A binder for this site had to cover a helix on which greasy isoleucine and leucine side chains lie among polar ones, without stranding the polar groups away from water. The target was a histidine kinase from Pseudomonas, possibly just one domain of it.

Target sequence: MHQPYVLIHQARPSHQILLHQALNAQGMFHVRISETSADLDACLNADHRPDLLILDHAMPTRAGLALLEQQHRTRALLFVGQATPERRNLAQEARNRGLWVLAELPWPLSMPSLQRALQALQVRPWRRIQTVTSAPHAH

Starting minibinder, 85 residues: SKRERALRNTFRIIEAYIDDPNVEPAEALENLADFAGFLDELDAQLRRQLAAQPPGSPKALVLESHIREAPRLREKIRARQAELQ

A model of the two together, with the target as the first chain:
């Protein structure tokens, strides 16, 4: 199956569970969870790179900026959580660097809002007419 | 459908977390609050969807089934929070 590979980078178990199950509800089952920066680095340096990286919008600014320098390794980003009003908006920083940000979603997670954000990732040419094609637009 | 099964799985996993006696109390209280917020948002969304359906339609019946689960789990969370405080 040519499902998008989704990497969740969240430290809190409730966030991991809720995001994982919400993705499953949208038909996305190729999901991996990364809790720490070291685990994230290992996942991003593996041969199979994610199509979507889901980040904690409340993560420390320095860590977030360092991640953005490396995000040419993923097709799209999704920020979940609340940005600190007094700090740089990491989603906007990603956009300024030409990265594809699908959305900025708050907690509690809205299933319709997640569905709308993910629809952009799953849009494919005629090759996805039946079940899926082997060559999605991720390249 | 697969999406209906995924939602039922979500309820099952949340319930298993509520029932887990081995989670450290301070950590459990944080995660239970997150699950409560999700269930409250989900309940609101399901009720809006139900209001847009003809009464008794097949979609309305499915929505009503899910709407019963969210408050039940919400009450279990409240009880568990009281135990841990």
């Amino acid at each position: 199956m040519h499902q998008p590979y989704v990497l969740i980078h969240q430290a809190r178990p409730s966030h991991q569970i809720l995001l994982h199950q919400a993705l499953n509800a949208q038909g996305m089952f190729h999901v991996r969870i990364s809790e720490t920066s070291a685990d994230l680095d290992a996942c991003l340096n593996a041969d199979h790179r994610p199509d979507l990286l889901i980040l904690d919008h409340a993560m420390p600014t320095r860590a977030g900026l360092a991640l953005l320098e490396q995000q040419h390794r993923t097709r799209a980003l999704l920020f979940v959580g609340q940005a600190t009003p007094e700090r740089r908006n990491l989603a906007q920083e990603a956009r300024n660097r030409g990265l594809w940000v699908l959305a900025e979603l708050p907690w509690p997670l809205s299933m319709p809002s997640l569905q709308r954000a993910l629809q952009a990732l799953q849009v494919r040419p005629w090759r996805r007419i039946q079940t899926v094609t082997s060559a999605p637009h991720a390249h | 459908s697969k999406r209906e099964r995924a939602l039922r799985n979500t309820f099952r996993i949340i319930e298993a977390y509520i029932d887990d006696p081995n989670v450290e109390p301070a950590e459990a209280l944080e995660n239970l609050a997150d699950f409560a917020g999700f269930l409250d948002e989900l309940d609101a969304q399901l009720r809006r969807q139900l209001a847009a359906q003809p009464p008794g339609s097949p979609k309305a019946l499915v929505l009503e089934s899910h709407i019963r689960e969210a408050p039940r789990l919400r009450e279990k969370i409240r009880a568990r929070q009281a135990e841990l405080q």

All structures were computed, and the effect of each replacement was inferred from the predicted interface rather than measured. The starting design, which served as the first lead, faced the target with its first two helices.

## Mutant 1: position 10

Threonine 10 of the binder, which rested against target Gln21 from the first helix, was changed to tyrosine. This was predicted to be very damaging. The tyrosine reached target Leu18, Trp107, Pro108 and Leu109, hydrogen bonding to the backbone of Leu109, but the binder shifted and its Asn31 lost its hydrogen bonds to target Ser14. The ring was probably too large for the original arrangement.

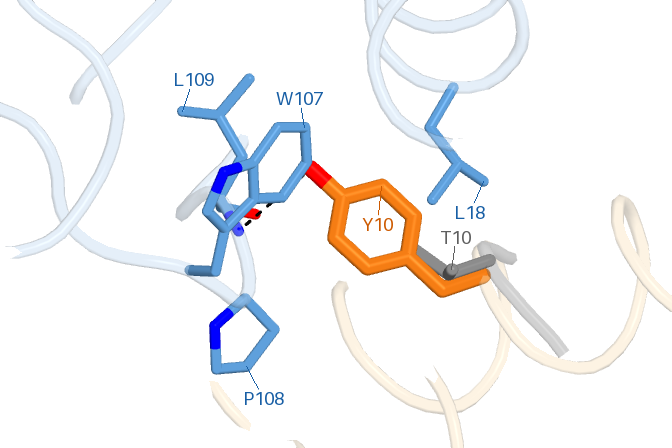
Threonine 10 to tyrosine near target Leu18, Trp107, Pro108 and Leu109, with the old binder laid onto the new pose (old side chain gray, new orange, target blue). Only one of the repeated predictions is pictured each time, with dashes for its possible hydrogen bonds; only those that persist from model to model count as bonds in the text.

## Mutant 2: positions 6 and 31

Alanine 6 to phenylalanine was paired with asparagine 31 to isoleucine. The alanine had touched target Asn24 and Ala25; the asparagine, on the second helix, had touched target Pro13 and hydrogen bonded to Ser14. The mutant was predicted to bind far worse and could not be placed reliably. Crowding at 6 or the loss of polar groups at 31 could each have been responsible.

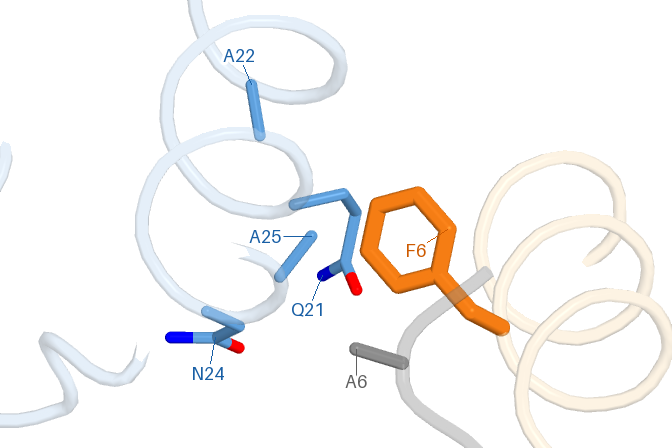
Alanine 6 to phenylalanine, laid onto the earlier pose beside target Gln21, Ala22, Asn24 and Ala25.

## Mutant 3: position 42

Leucine 42, a second-helix residue with no consistent target contact, was changed to phenylalanine. The replacement was computed to be unfavorable. Phenylalanine found no lasting partner either, so the contacts left the decline unexplained.

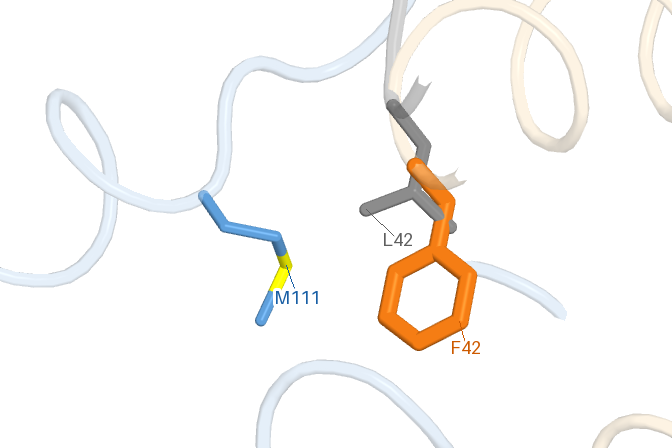
Leucine 42 to phenylalanine, shown with target Met111.

## Mutant 4: position 10

Threonine 10 to serine removed a methyl group from the side chain lying against target Gln21. It was predicted to diminish binding sharply. Although serine hydrogen bonded to Gln21, the binder lost touch with target Ala25 and Pro108, and its Asn31 with target Pro13. With tyrosine also disfavored, threonine's compact, branched shape seemed to help seat the helix.

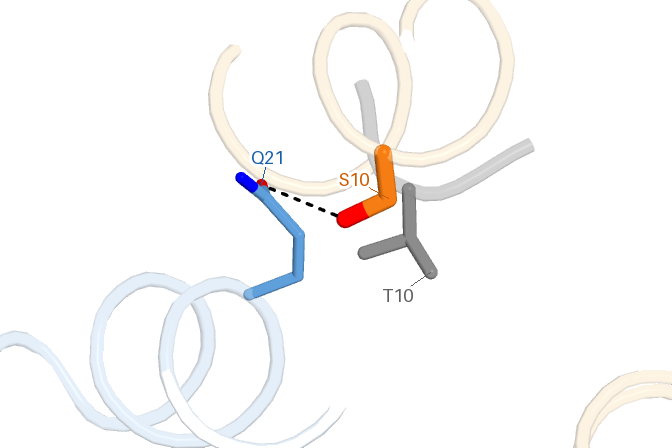
Threonine 10 to serine beside target Gln21.

## Mutant 5: position 9

Asparagine 9, which only grazed target Gln21, was changed to glutamine. The mutant was predicted to bind worse. The longer amide came no closer to engaging Gln21, and binder Asn31 slipped off target Pro13, with no obvious link between the two positions.

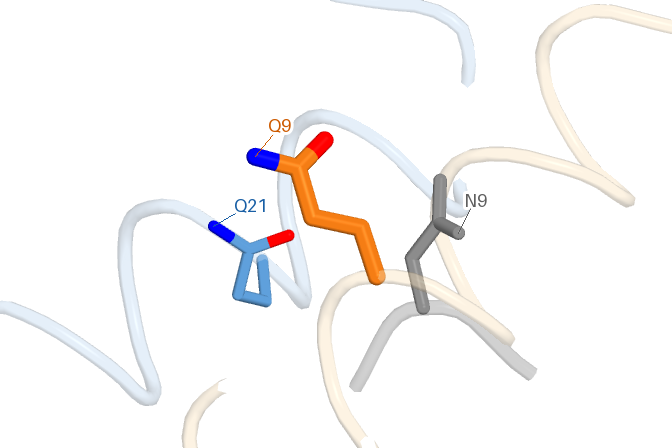
Asparagine 9 to glutamine near target Gln21.

## Mutant 6: position 30

Glutamate 30 to alanine altered a second-helix residue that just brushed target Arg12. This was predicted to be tolerated, and the current lead was kept. Alanine made equally slight contact, suggesting that the glutamate had gained little from the nearby positive charge.

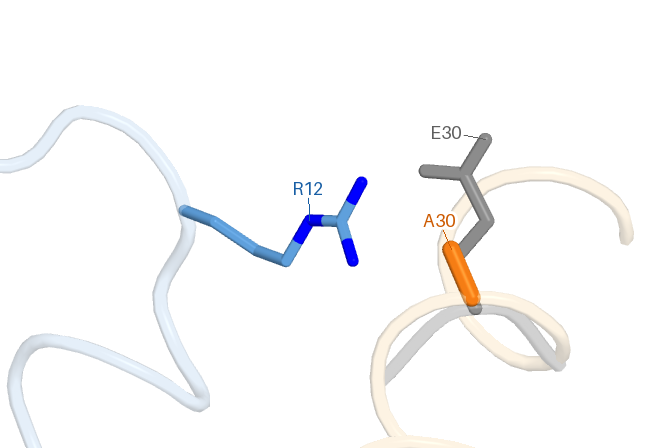
Glutamate 30 to alanine near target Arg12.

## Mutant 7: positions 3 and 30

Arginine 3 to lysine came with glutamate 30 to leucine. The arginine had skimmed target Ala25, Gln26 and Gln115, and the glutamate target Arg12. The pair was predicted to be advantageous and was carried forward in the current lead. Lys3 only brushed Ala25 and Gln115, and Leu30 only brushed Arg12, so the contacts neither explained the gain nor singled out one replacement.

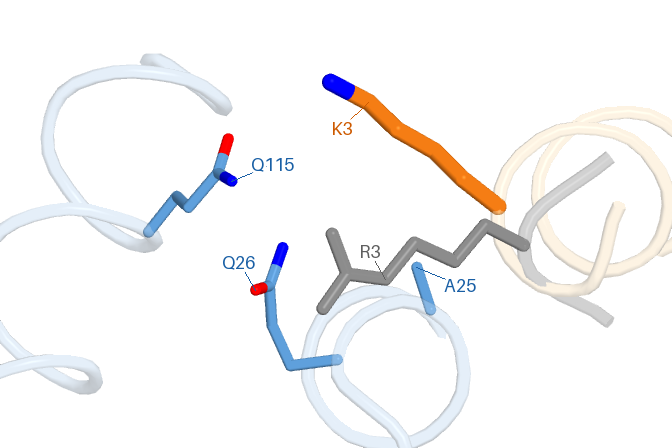
Arginine 3 to lysine with target Ala25, Gln26 and Gln115.

## Mutant 8: position 13

Isoleucine 13, which lay against target Ile17 and Gln21 from the first helix, was changed to arginine. The replacement was predicted to boost binding and joined the current lead. Arginine kept the Ile17 contact and hydrogen bonded to target His20, probably because a long hydrocarbon stem with a polar tip suited these mixed surroundings.

The binder also shifted. Its Lys3 now hydrogen bonded to the backbone of target Ala25, its Thr10 hydrogen bonded to target Gln21, and its Tyr17 met target Pro13. Binder Ala6, Asn31 and Glu41 left target Ala25, Pro13 and Pro108, respectively.

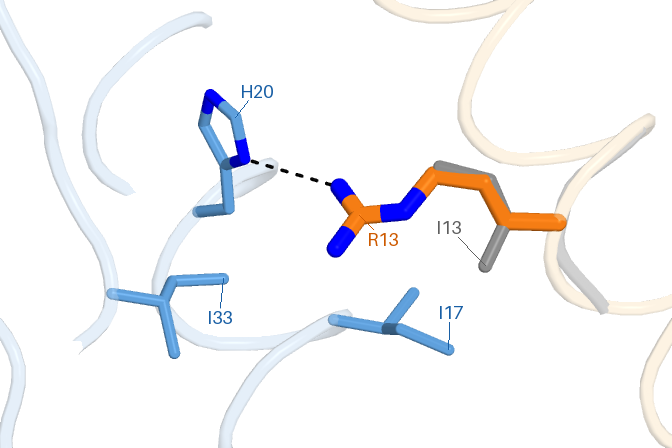
Isoleucine 13 to arginine with target Ile17, His20 and Ile33, the old binder laid onto the new pose.

## Mutant 9: positions 3 and 13

Lysine 3 to arginine was combined with arginine 13 to lysine. The former residue had bonded to the target's Ala25 backbone, while the latter had touched Ile17 and bonded to His20. Predicted binding was essentially unchanged, and neither replacement was kept. Arg3 merely skirted the target around Ala25, and Lys13 retained only Ile17, so neither hydrogen bond appeared indispensable.

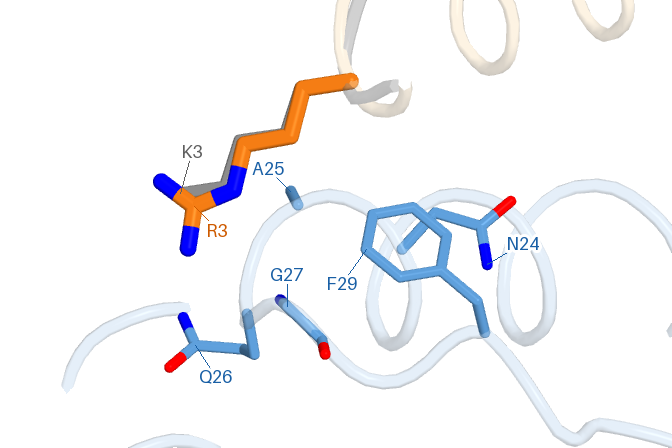
Lysine 3 to arginine with target Asn24, Ala25, Gln26, Gly27 and Phe29.

## Mutant 10: position 13

Arginine 13 to lysine was then made alone, at the position contacting target Ile17 and His20. It was computed to be neutral, and arginine stayed. This time lysine preserved both the packing and the hydrogen bond, suggesting that either long, basic side chain could serve.

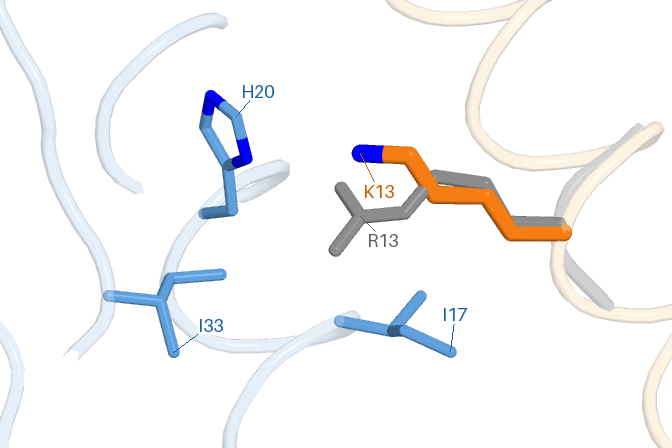
Arginine 13 to lysine with target Ile17, His20 and Ile33.

## Mutant 11: positions 3 and 34

Lysine 3 to alanine accompanied aspartate 34 to glutamine. The lysine had bonded to the target's Ala25 backbone; the aspartate, on the second helix, had formed a salt bridge with target Arg12 and hydrogen bonds with Ser14 and His15. Together the replacements were computed to be highly unfavorable, and no dependable pose emerged. Losing the short, charged aspartate was a plausible cause, though it was not tested alone.

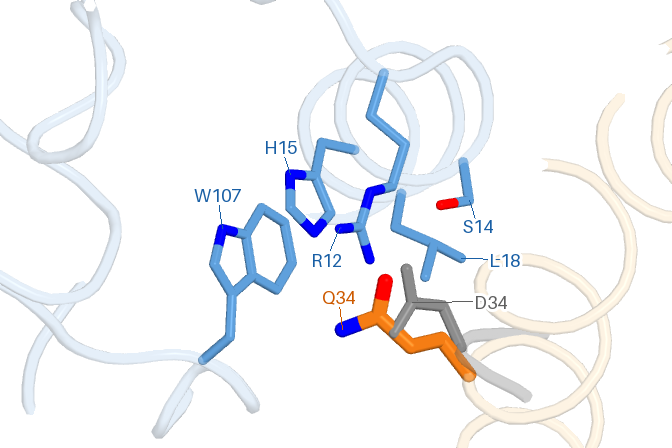
Aspartate 34 to glutamine, laid onto the earlier pose near target Arg12, Ser14, His15, Leu18 and Trp107.

## Mutant 12: positions 34 and 38

Aspartate 34 to threonine was paired with phenylalanine 38 to methionine. The aspartate had engaged target Arg12, Ser14 and His15, and the ring had covered target Leu18 and Gln21. This mutant was predicted to bind much worse. Met38 kept the ring's partners, but Thr34 touched only Leu18, and binder Lys3 and Leu30 lost their contacts with target Ala25 and Arg12. The vanished polar network was the likelier cause, although methionine may have contributed.

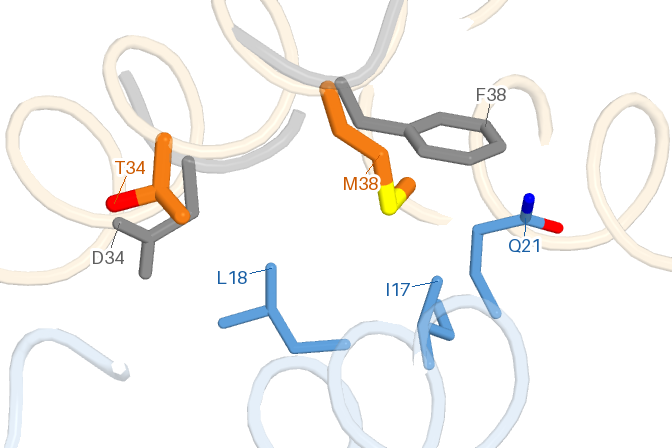
Aspartate 34 to threonine and phenylalanine 38 to methionine with target Ile17, Leu18 and Gln21, the old binder laid onto the new pose.

## Mutant 13: position 17

Tyrosine 17, which leaned on target Pro13, was changed to serine. The replacement was predicted to be tolerated but was not adopted. Serine scarcely reached target Pro13 and Ile17, and binder Asn31 lost its bond to the target's Ser14 backbone. The ring apparently added little.

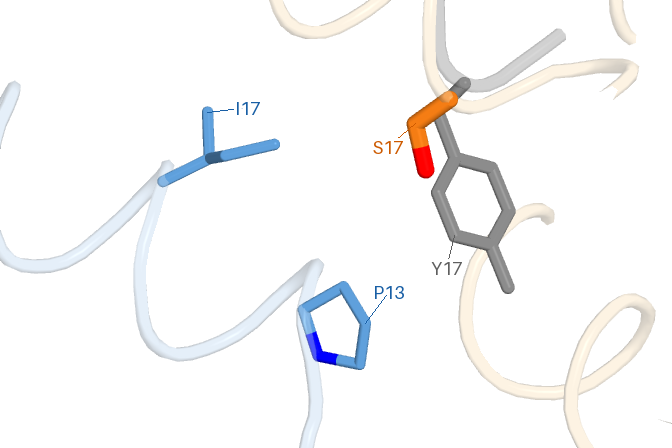
Tyrosine 17 to serine near target Pro13 and Ile17.

## Mutant 14: position 30

Leucine 30, by now resting on target Arg12, was changed to glutamine. The mutant was predicted to bind about as well as the current lead, which stood. Glutamine lay against Arg12 too, so this contact did not seem to require a hydrophobic residue.

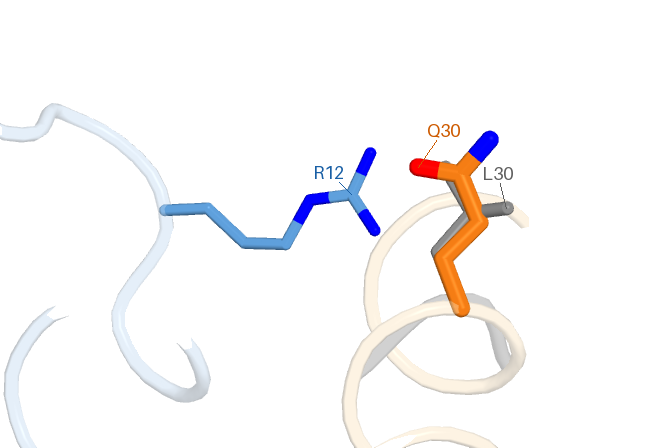
Leucine 30 to glutamine beside target Arg12.

## Mutant 15: position 6

Alanine 6 to glutamine lengthened a side chain that touched target Asn24. The computed effect was negligible, and alanine remained. Glutamine kept Asn24 and reached target Phe29 as well, implying room for a flexible side chain but little reward for it.

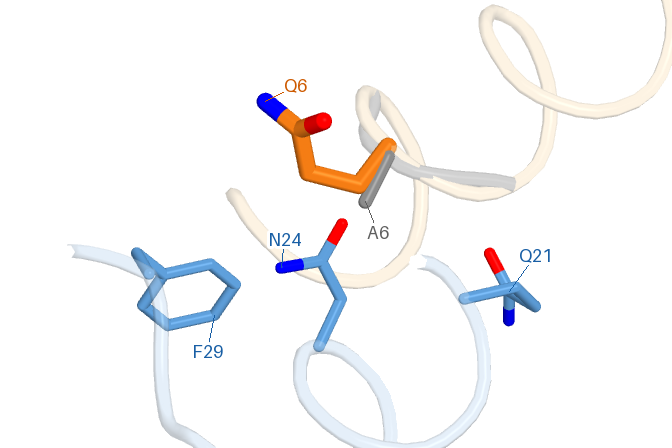
Alanine 6 to glutamine with target Gln21, Asn24 and Phe29.

## Mutant 16: positions 2 and 17

Lysine 2 to glycine was combined with tyrosine 17 to isoleucine; the old residues had rested on target Phe29 and Pro13, respectively. The pair was predicted to be tolerated, leaving the current lead in place. Both contacts dwindled, and binder Asn31 no longer touched target Arg12, which suggested that all were peripheral.

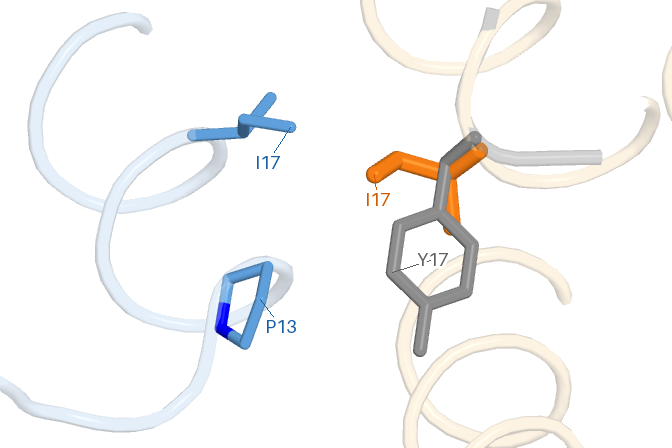
Tyrosine 17 to isoleucine near target Pro13 and Ile17.

## Mutant 17: position 3

Lysine 3, hydrogen bonded to the target's Ala25 backbone, was changed to serine. Predicted binding stayed about level, and lysine was retained. Serine lost the bond and only grazed target Asn24 and Phe29. That a short residue sufficed here pointed further toward position 34 as the trouble in mutant 11.

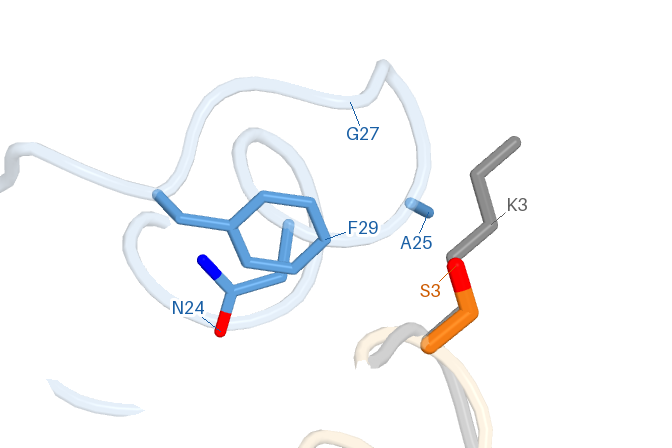
Lysine 3 to serine with target Asn24, Ala25, Gly27 and Phe29.

## Mutant 18: positions 34 and 35

Aspartate 34 to glycine came with phenylalanine 35 to glutamate. The aspartate had bonded to target Arg12, Ser14 and His15, and the ring had covered target Ser14, Ile17 and Leu18. The combination was predicted to be severely damaging. In a shifted pose, the new glutamate formed a salt bridge with Arg12 and hydrogen bonds with Ser14, the glycine backbone bonded to Arg12, and binder Arg13 paired with the target's own Glu35. However, the first helix lost target Asn24, Ala25 and Phe29. The new polar contacts apparently could not make up for the original network and hydrophobic cover.

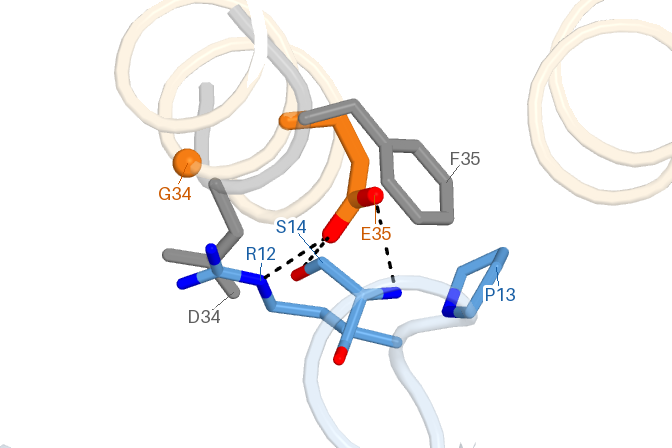
Aspartate 34 to glycine and phenylalanine 35 to glutamate with target Arg12, Pro13 and Ser14, the old binder laid onto the new pose.

## Mutant 19: positions 6 and 35

Alanine 6 to serine was paired with phenylalanine 35 to histidine. The alanine had touched target Asn24, and the phenylalanine target Ser14, Ile17 and Leu18. These replacements were predicted to diminish binding greatly, and the mutant's placement was uncertain. Since position 6 had accepted glutamine, suspicion fell on the polar histidine ring meeting a greasy patch, though neither change was isolated.

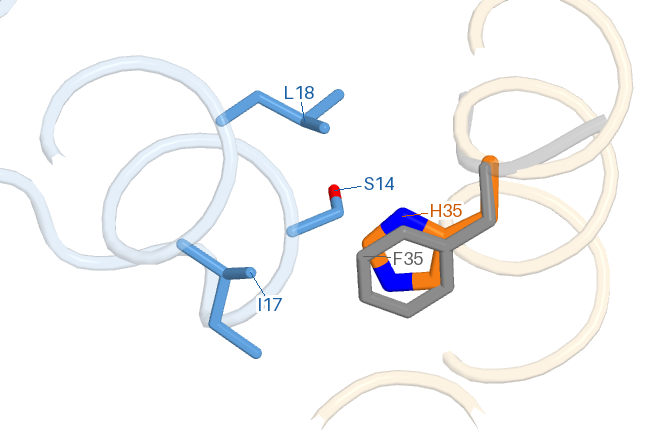
Phenylalanine 35 to histidine, laid onto the earlier pose near target Ser14, Ile17 and Leu18.

## The resulting design

The best design was mutant 8, which carried arginine 3 to lysine, glutamate 30 to leucine and isoleucine 13 to arginine. It was predicted to bind far better than the start, with a confidently modelled interface.

Final sequence: SKKERALRNTFRRIEAYIDDPNVEPAEALLNLADFAGFLDELDAQLRRQLAAQPPGSPKALVLESHIREAPRLREKIRARQAELQ

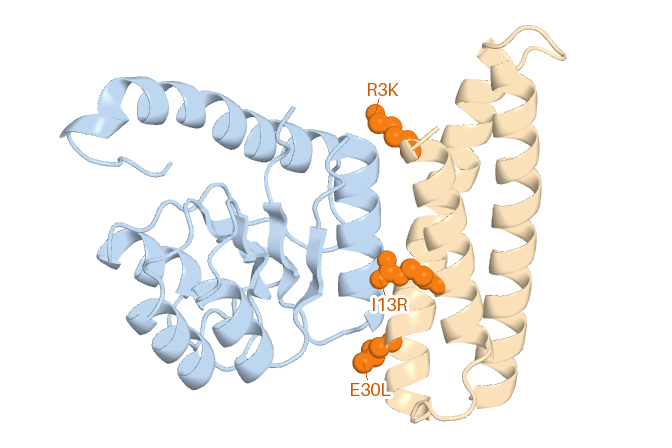
The whole final complex, target pale blue and binder pale orange, with side chains that differ from the start as orange spheres.

## What the target wanted

On the binder's second helix, the predictions favored a polar cluster beside a hydrophobic one. Asp34 offered a short acid to target Arg12, Ser14 and His15, Asn31 hydrogen bonded to Ser14, Phe35 covered Ile17 and Leu18, and Phe38 covered Leu18 and Gln21. Every mutant that altered these binder positions was predicted to bind far worse, although each carried two replacements.

On the first helix, the predictions favored threonine at 10 against target Gln21, and a long basic residue at 13 that could lie on Ile17 and reach toward His20. Binder positions 2, 3, 6, 17 and 30 were more permissive. The changes to avoid were tyrosine or serine at 10, larger residues at 9 and 42 (glutamine and phenylalanine), and probably any loss of the acid at 34 or polar substitute at 35. New hydrogen bonds brought no predicted benefit when they came at the expense of these central contacts.